User: The target is a bacterial HTH arsR-type domain-containing protein.

Target sequence: MQDLKTVIKILKAISDEGRLRIISLLISKKDLCVCEIRDLIGLSQSTISSHLKKLENSGLVNFNKDGKWINYNLDPNLDPGTKKLLKNIISIIKDDPRIRDDLARLVNVNREDICNRQ

Starting nanobody, numbered sequentially along the chain: QVQLVESGGGLVQAGGSLRLSCAASGFTDGLGMFHWYRQAPGKEREWVAAILLVGGFTHYADSVKGRFTISRDNAKNTVYLQMNSLKPEDTAVYYCNVQFLDVELGMRSYWGQGTQVTVSS

The two are predicted to dock like this:
Amino acid sequence: MQDLKTVIKILKAISDEGRLRIISLLISKKDLCVCEIRDLIGLSQSTISSHLKKLENSGLVNFNKDGKWINYNLDPNLDPGTKKLLKNIISIIKDDPRIRDDLARLVNVNREDICNRQ
Amino acid sequence: QVQLVESGGGLVQAGGSLRLSCAASGFTDGLGMFHWYRQAPGKEREWVAAILLVGGFTHYADSVKGRFTISRDNAKNTVYLQMNSLKPEDTAVYYCNVQFLDVELGMRSYWGQGTQVTVSS
């Protein structure tokens, strides 16, 4: 169950082009690291990190460590209603050129090629 | 429960073709991403192709580009991998994977059991 304050907090967190673009990625693919998100969105690492922090503070996104990787995902404890809301929003904007470009590039993501320059 | 069942594998001569199928059950979402992976004996699992369910965007590993085509039939909830101009190096167990946001469970990743493809010279 979600109260009004929680819903307002969520809505404020996604009322940003960059943050909504990040949500479109995380709803489509599991376990993305910062460098993958940065490569896909094309913003600076500091901007991406700031967006991820705001999404985390709102309860929408969390991360976990998997060996050397820090994986970002939608928070597994999100209310089903909130998950449904996010899916509906992304479905509404799926044909926006920016979202289409992001999703087209998402299918190309190879973590080892992008994030591991060794 | 989401289940993925691969089929269509078999023995084929080099230069031949096969079409793999990945039938999904318990999954009807139009958002998410399907992958094909393969694993040859003694080697690490290798990514082959992906299709994003929204928009139908596709991408391929360099080793299969131009020879393999990933596609989807929404009515049958099935993803295909058309493999043409097969080479002995394509011999592997092929696995299907789907990732999507489950409203009840969150982001989920499911794997099939695999189907064997053997390409003889």

Expert: The structures and binding changes here are computed from modelled interfaces, not measured.

User: Should I prioritize changing the binder's phenylalanine 57 to glutamate?

Expert: No, predicted binding falls sharply. Phe57 in CDR2 rests against target Arg100, Leu103 and Ala104, whereas glutamate yields no reliable pose. A charged group probably suits this largely nonpolar patch poorly.

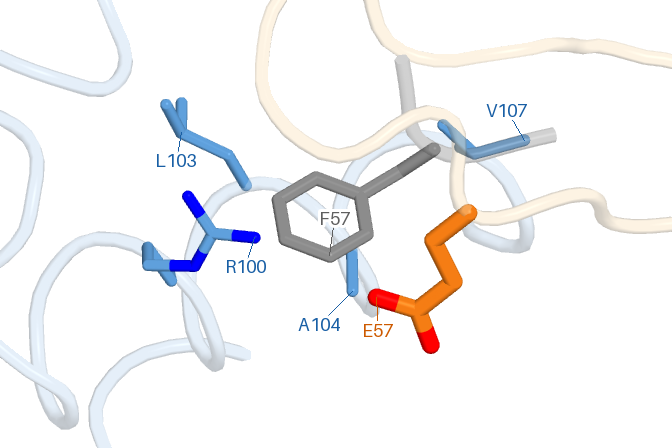
Phenylalanine 57 to glutamate beside target Arg100, Leu103, Ala104 and Val107, with the old side chain gray, the new orange and the target blue. Here and below, any dashes link polar atoms that lie close in one sampled model; the discussion ignores those that don't recur across predictions.

User: Does alanine 50 to glycine improve binding?

Expert: No, it is predicted to bind much worse, with no dependable pose. Ala50 only grazes target Val107, so contacts hardly explain this; glycine may loosen CDR2.

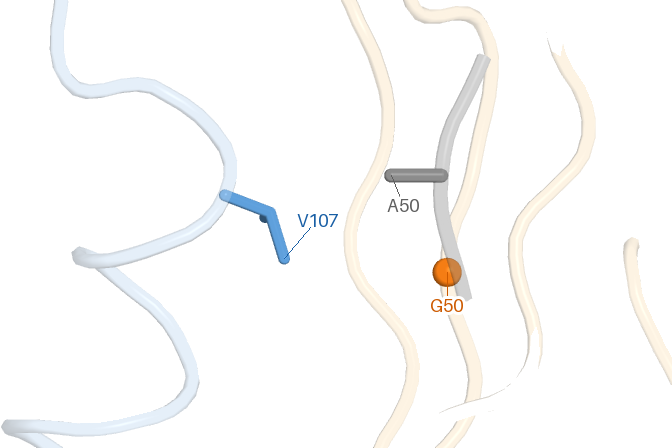
Alanine 50 to glycine near target Val107.

User: Does the threonine 58 to tyrosine design bind more tightly than the starting one?

Expert: No, about as tightly in the model. Thr58 in CDR2 skims target Val107 and Asn108, and tyrosine makes no lasting contact, so little seems at stake. Threonine stays.

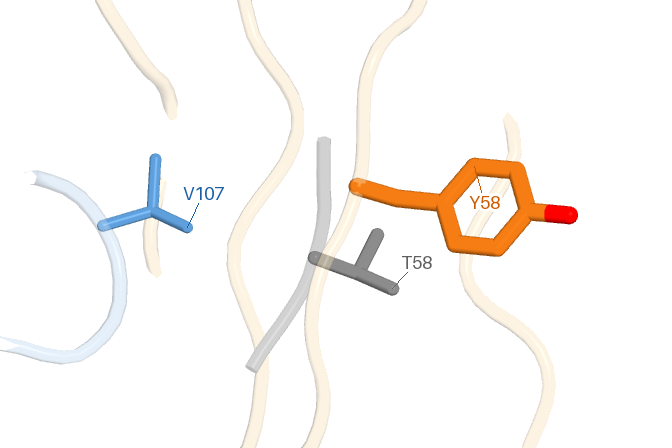
Threonine 58 to tyrosine near target Val107.

User: Is methionine 107 to isoleucine worth prioritizing?

Expert: No, expected binding drops steeply. The binder's Met107 in CDR3 lies against target Ile27, Lys29 and Lys30, while isoleucine leaves the pose uncertain. A shorter, branched side chain may not span that surface.

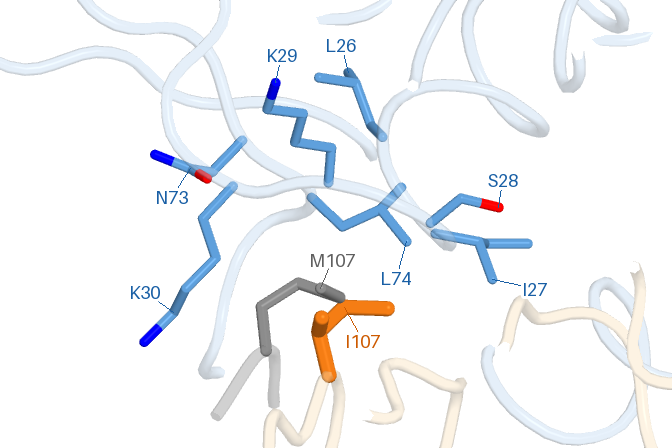
Methionine 107 to isoleucine near target Ile27, Lys29 and Lys30.

User: Do glycine 30 to glutamate and valine 103 to threonine together improve binding?

Expert: Yes, predicted binding goes up, making this the current lead. In CDR1, Gly30 has no stable contact, while Glu30 brushes target Lys83 and Lys87. In CDR3, Val103 touches target Pro80 and hydrogen-bonds through its backbone to Lys83; Thr103 also bonds to that lysine. The pose moves, bringing binder Leu31 onto target Ile27 but breaking binder Asp29's salt bridge to Lys87. Polar groups plausibly suit these lysines, though neither replacement can be credited alone.

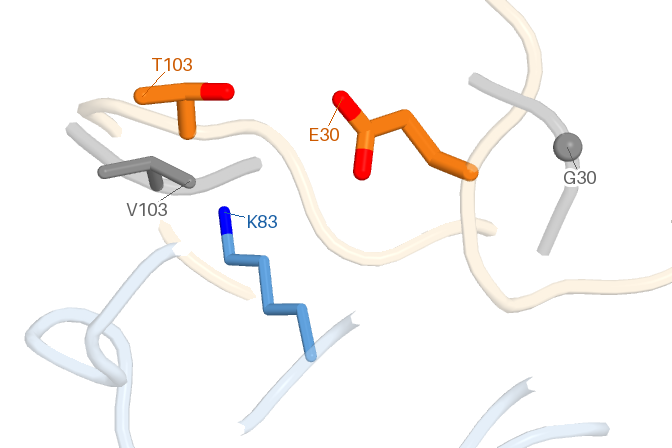
Glycine 30 to glutamate and valine 103 to threonine near target Lys83, with the old binder overlaid on the new pose.

User: Does leucine 31 to phenylalanine bind more tightly than the current lead?

Expert: Yes, more tightly by prediction, so it becomes the current lead. Leu31 contacts target Ile27, Leu86 and Lys87. Phe31 trades Leu86 for Ile90 and Ser91 and adds a backbone hydrogen bond to Ser28, so the ring seems to fill this site better. As the binder shifts, its Asp29 regains target Lys87, and its Glu30 forms a hydrogen bond with Ser91 and a salt bridge with Lys94.

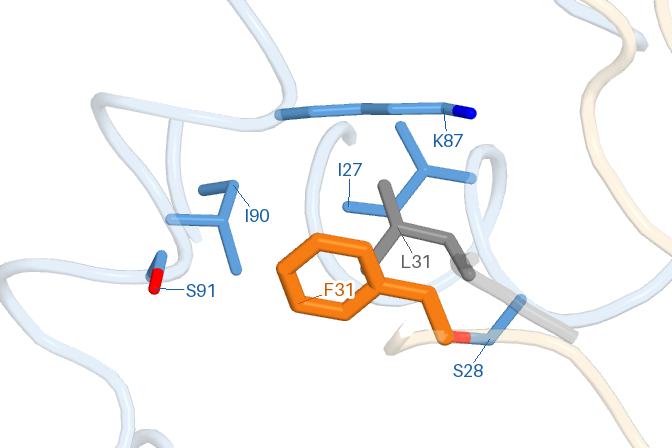
Leucine 31 to phenylalanine among target Ile27, Lys87, Ile90 and Ser91, with the old binder overlaid on the new pose.

User: Should I prioritize phenylalanine 57 to arginine with glutamine 99 to arginine?

Expert: No, computed binding falls sharply. Phe57 covers target Arg100, Leu103, Ala104 and Val107, of which arginine keeps only Ala104. In CDR3, Gln99 hydrogen-bonds to the backbone of target Lys30, while Arg99 finds no regular partner. Added positive charge may suit these basic surroundings badly, but either replacement could be responsible.

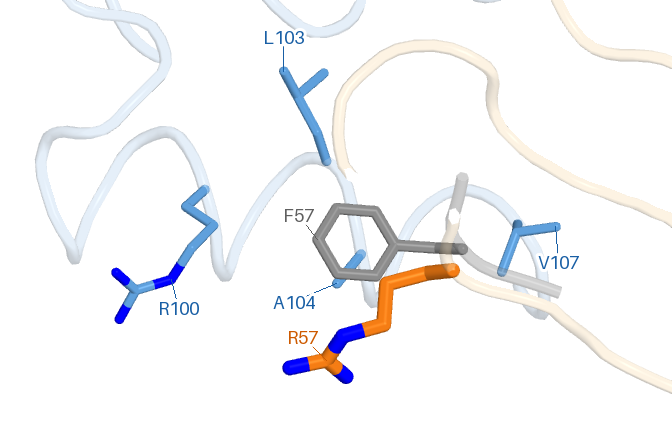
Phenylalanine 57 to arginine beside target Arg100, Leu103, Ala104 and Val107.

User: Does valine 54 to leucine plus methionine 107 to phenylalanine help binding?

Expert: No, the pair is predicted to bind far worse. Position 54 in CDR2 moves from target Lys94 and Leu103 to Lys87 and Ile90. Phe107 retains target Lys29 and Lys30 but loses Ile27. The displaced binder also gives up its Asp29 and Glu30 salt bridges. The two replacements' effects cannot be separated.

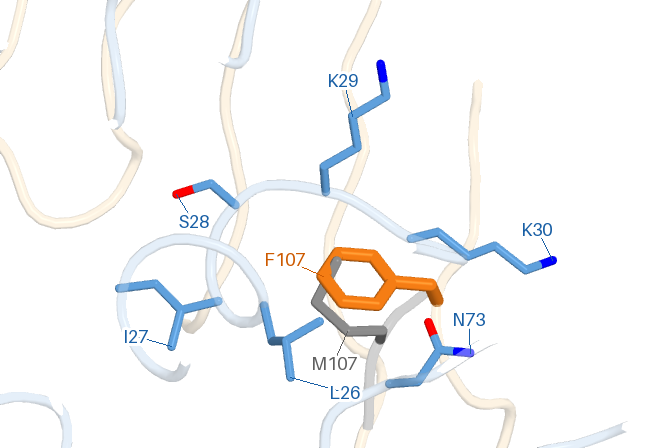
Methionine 107 to phenylalanine near target Ile27, Lys29 and Lys30.

User: Is the leucine 105 to proline design tighter than the current lead?

Expert: No, it is less tight in the model. Leu105 in CDR3 grazes target Pro76 and Lys83, and proline only grazes Lys30. Its rigid backbone may reshape the loop: the pose changes, and binder Glu30 leaves target Ser91 and Lys94 for Lys87.

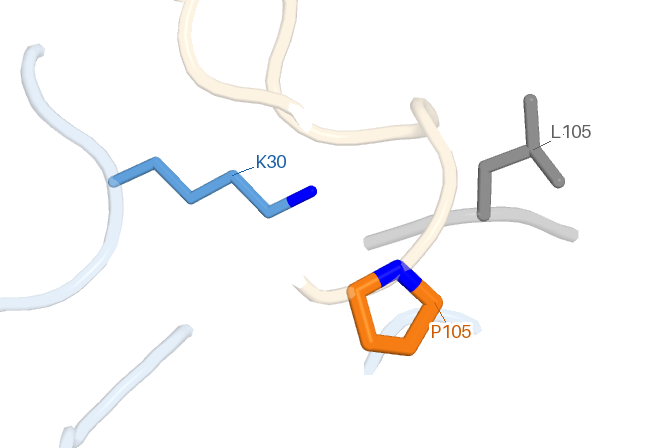
Leucine 105 to proline near target Lys30, with the old binder overlaid on the new pose.

User: Does phenylalanine 31 to tryptophan deserve priority?

Expert: No, predicted binding falls. Tryptophan keeps target Ile27, Ile90 and Ser91 and reaches Leu103, but loses Lys87 and the backbone bond to Ser28. Binder Glu30's salt bridge to Lys94 also goes. The double ring may be too bulky here.

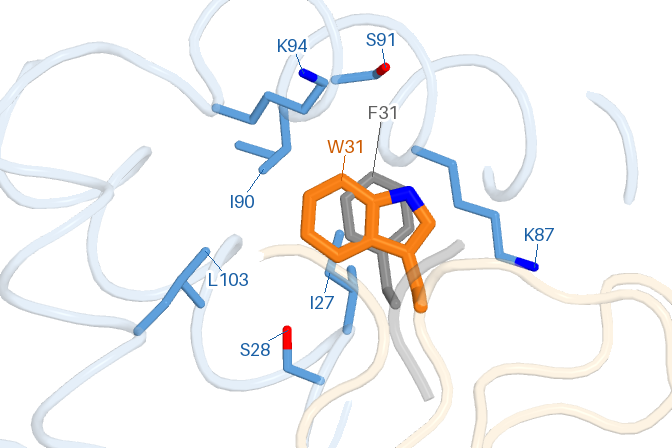
Phenylalanine 31 to tryptophan among target Ile27, Ile90, Ser91 and Leu103.

User: Do methionine 107 to leucine and arginine 108 to proline make a better binder?

Expert: No, expected binding is much worse. Leu107 loses methionine's hold on target Ile27, Lys29 and Lys30, and Pro108 loses arginine's faint contact with Lys30. Binder Thr103's backbone bond to target Lys83 disappears too. Shorter reach, a distorted CDR3 or both could explain it.

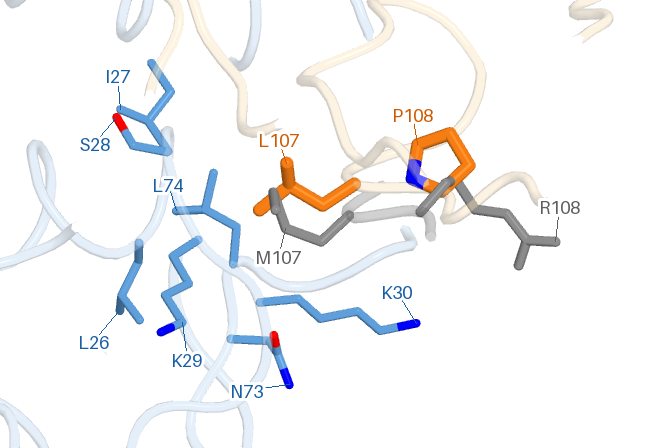
Methionine 107 to leucine and arginine 108 to proline near target Ile27, Lys29 and Lys30.

User: Does leucine 105 to phenylalanine bind more tightly than the current lead?

Expert: No, predicted affinity is about the same. Both side chains merely brush target Pro76 and Lys83, so the ring apparently has little to grip. Leucine stays.

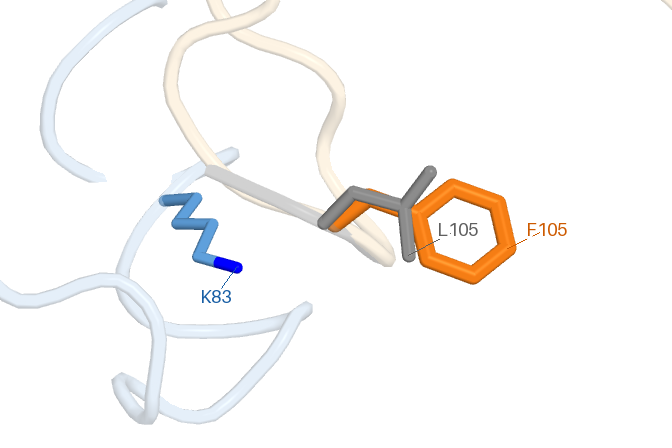
Leucine 105 to phenylalanine near target Lys83.

User: Should I prioritize methionine 107 to tryptophan?

Expert: Yes, predicted binding rises, and this becomes the current lead. Trp107 keeps methionine's contacts with target Ile27, Lys29 and Lys30 and adds Ser28. Its broad ring probably covers this helix end and loop more fully, outweighing the hydrogen bonds lost by binder Phe31 and Gln99.

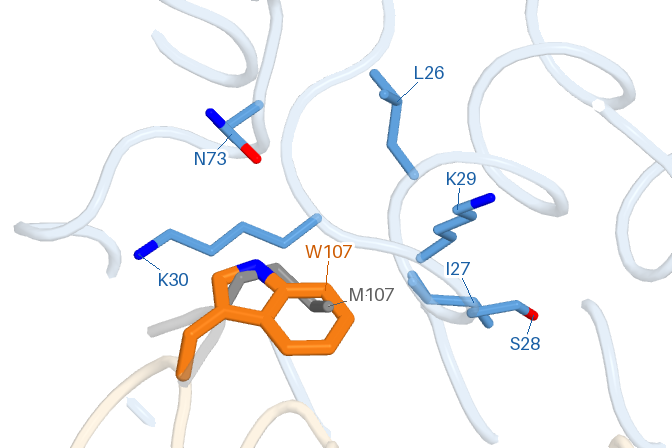
Methionine 107 to tryptophan beside target Ile27, Ser28, Lys29 and Lys30.

User: Does glutamate 104 to glycine improve binding?

Expert: No, it is modelled as binding worse. Glu104 in CDR3 leans on target Pro80, whereas glycine forms a backbone hydrogen bond with Pro76. The binder repositions, and its Asp29 and Glu30 lose their salt bridges, which likely costs more than the new contacts return.

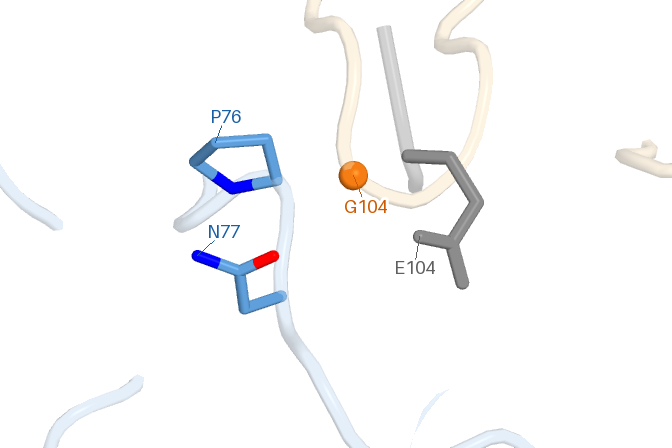
Glutamate 104 to glycine near target Pro76 and Asn77, with the old binder overlaid on the new pose.

User: Is the aspartate 102 to tyrosine design tighter than the current lead?

Expert: No, it is predicted to bind less tightly. Asp102 in CDR3 skims target Lys83, and tyrosine skims Pro76 instead. Those light contacts explain little, but the pose shifts, taking binder Glu30 off target Ser91 and Lys94, and Phe31 off Ile90.

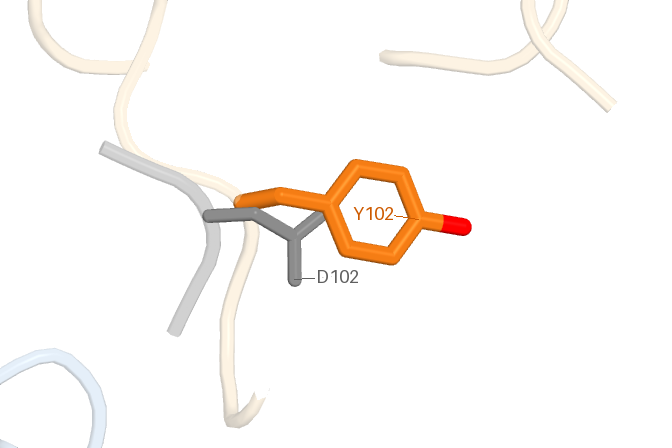
Aspartate 102 to tyrosine, with the old binder overlaid on the new pose and no target residue close enough to draw.

User: Would you prioritize phenylalanine 31 to proline?

Expert: No, computed binding drops steeply. Proline holds none of the ring's contacts with target Ile27, Lys87, Ile90 and Ser91, and the neighboring Asp29 and Glu30 lose their salt bridges. It is probably too small and may bend CDR1.

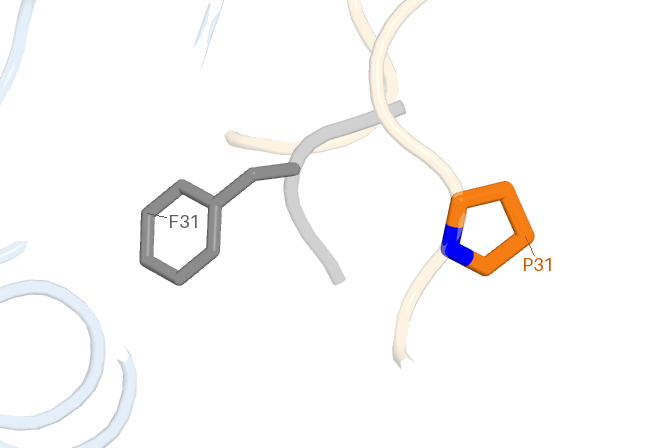
Phenylalanine 31 to proline, with the old binder overlaid on the new pose and no target residue close enough to draw.

User: Does leucine 52 to valine make it bind better?

Expert: No, predicted binding is far worse. Leu52 in CDR2 sits against target Leu103 and Val107, while valine only grazes Ser28 in an altered pose, with binder Glu30 again leaving Ser91 and Lys94. Valine seems too short for that hydrophobic patch.

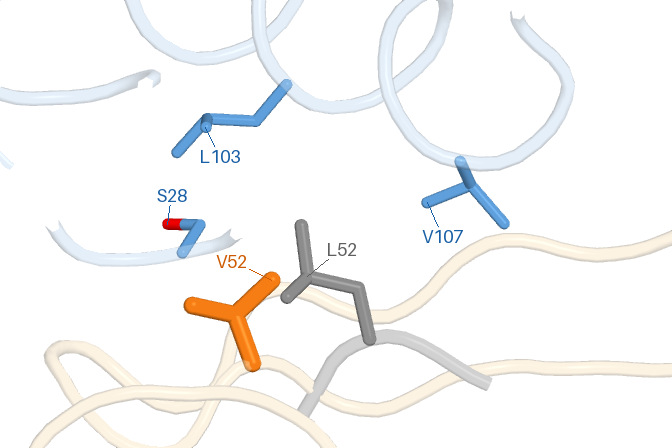
Leucine 52 to valine near target Ser28, Leu103 and Val107.

User: Which design is best overall, and what does this target want?

Expert: The best carries Glu30, Phe31, Thr103 and Trp107. It has a confidently modelled interface and is predicted to bind far better than the start.

Its sequence: QVQLVESGGGLVQAGGSLRLSCAASGFTDEFGMFHWYRQAPGKEREWVAAILLVGGFTHYADSVKGRFTISRDNAKNTVYLQMNSLKPEDTAVYYCNVQFLDTELGWRSYWGQGTQVTVSS

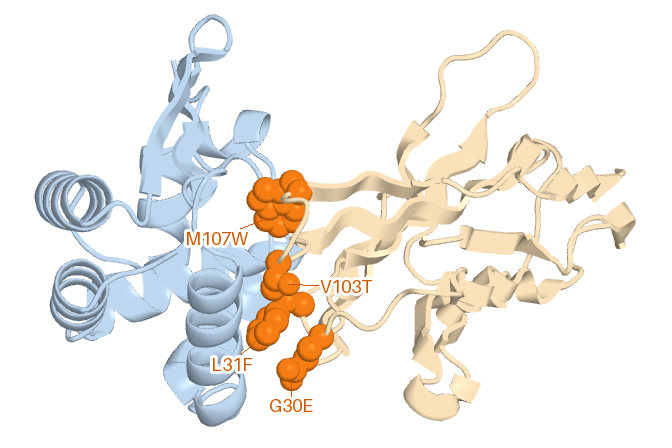
The final complex, with the target pale blue, the binder pale orange and the changed side chains as orange spheres.

The predictions favor well-fitted hydrophobic side chains on the binder: phenylalanine at 31 against target Ile27 and Ile90, tryptophan at 107 across target Ile27 to Lys30, and Leu52 and Phe57 on target Leu103 and Val107. Around these, they favor polar partners for the target's lysines: Asp29 for Lys87, Glu30 for Lys94, and backbone hydrogen bonds from Leu101 and Thr103 to Lys87 and Lys83.

They give no advantage to aromatic rings at binder positions 58 or 105. They argue against charge at 57, valine at 52, isoleucine at 107, tryptophan at 31, tyrosine at 102, proline at 31 or 105, and glycine at 50 or 104. Even at the interface's edge, they disfavor replacements that pull the binder's Glu30 away from target Ser91 and Lys94.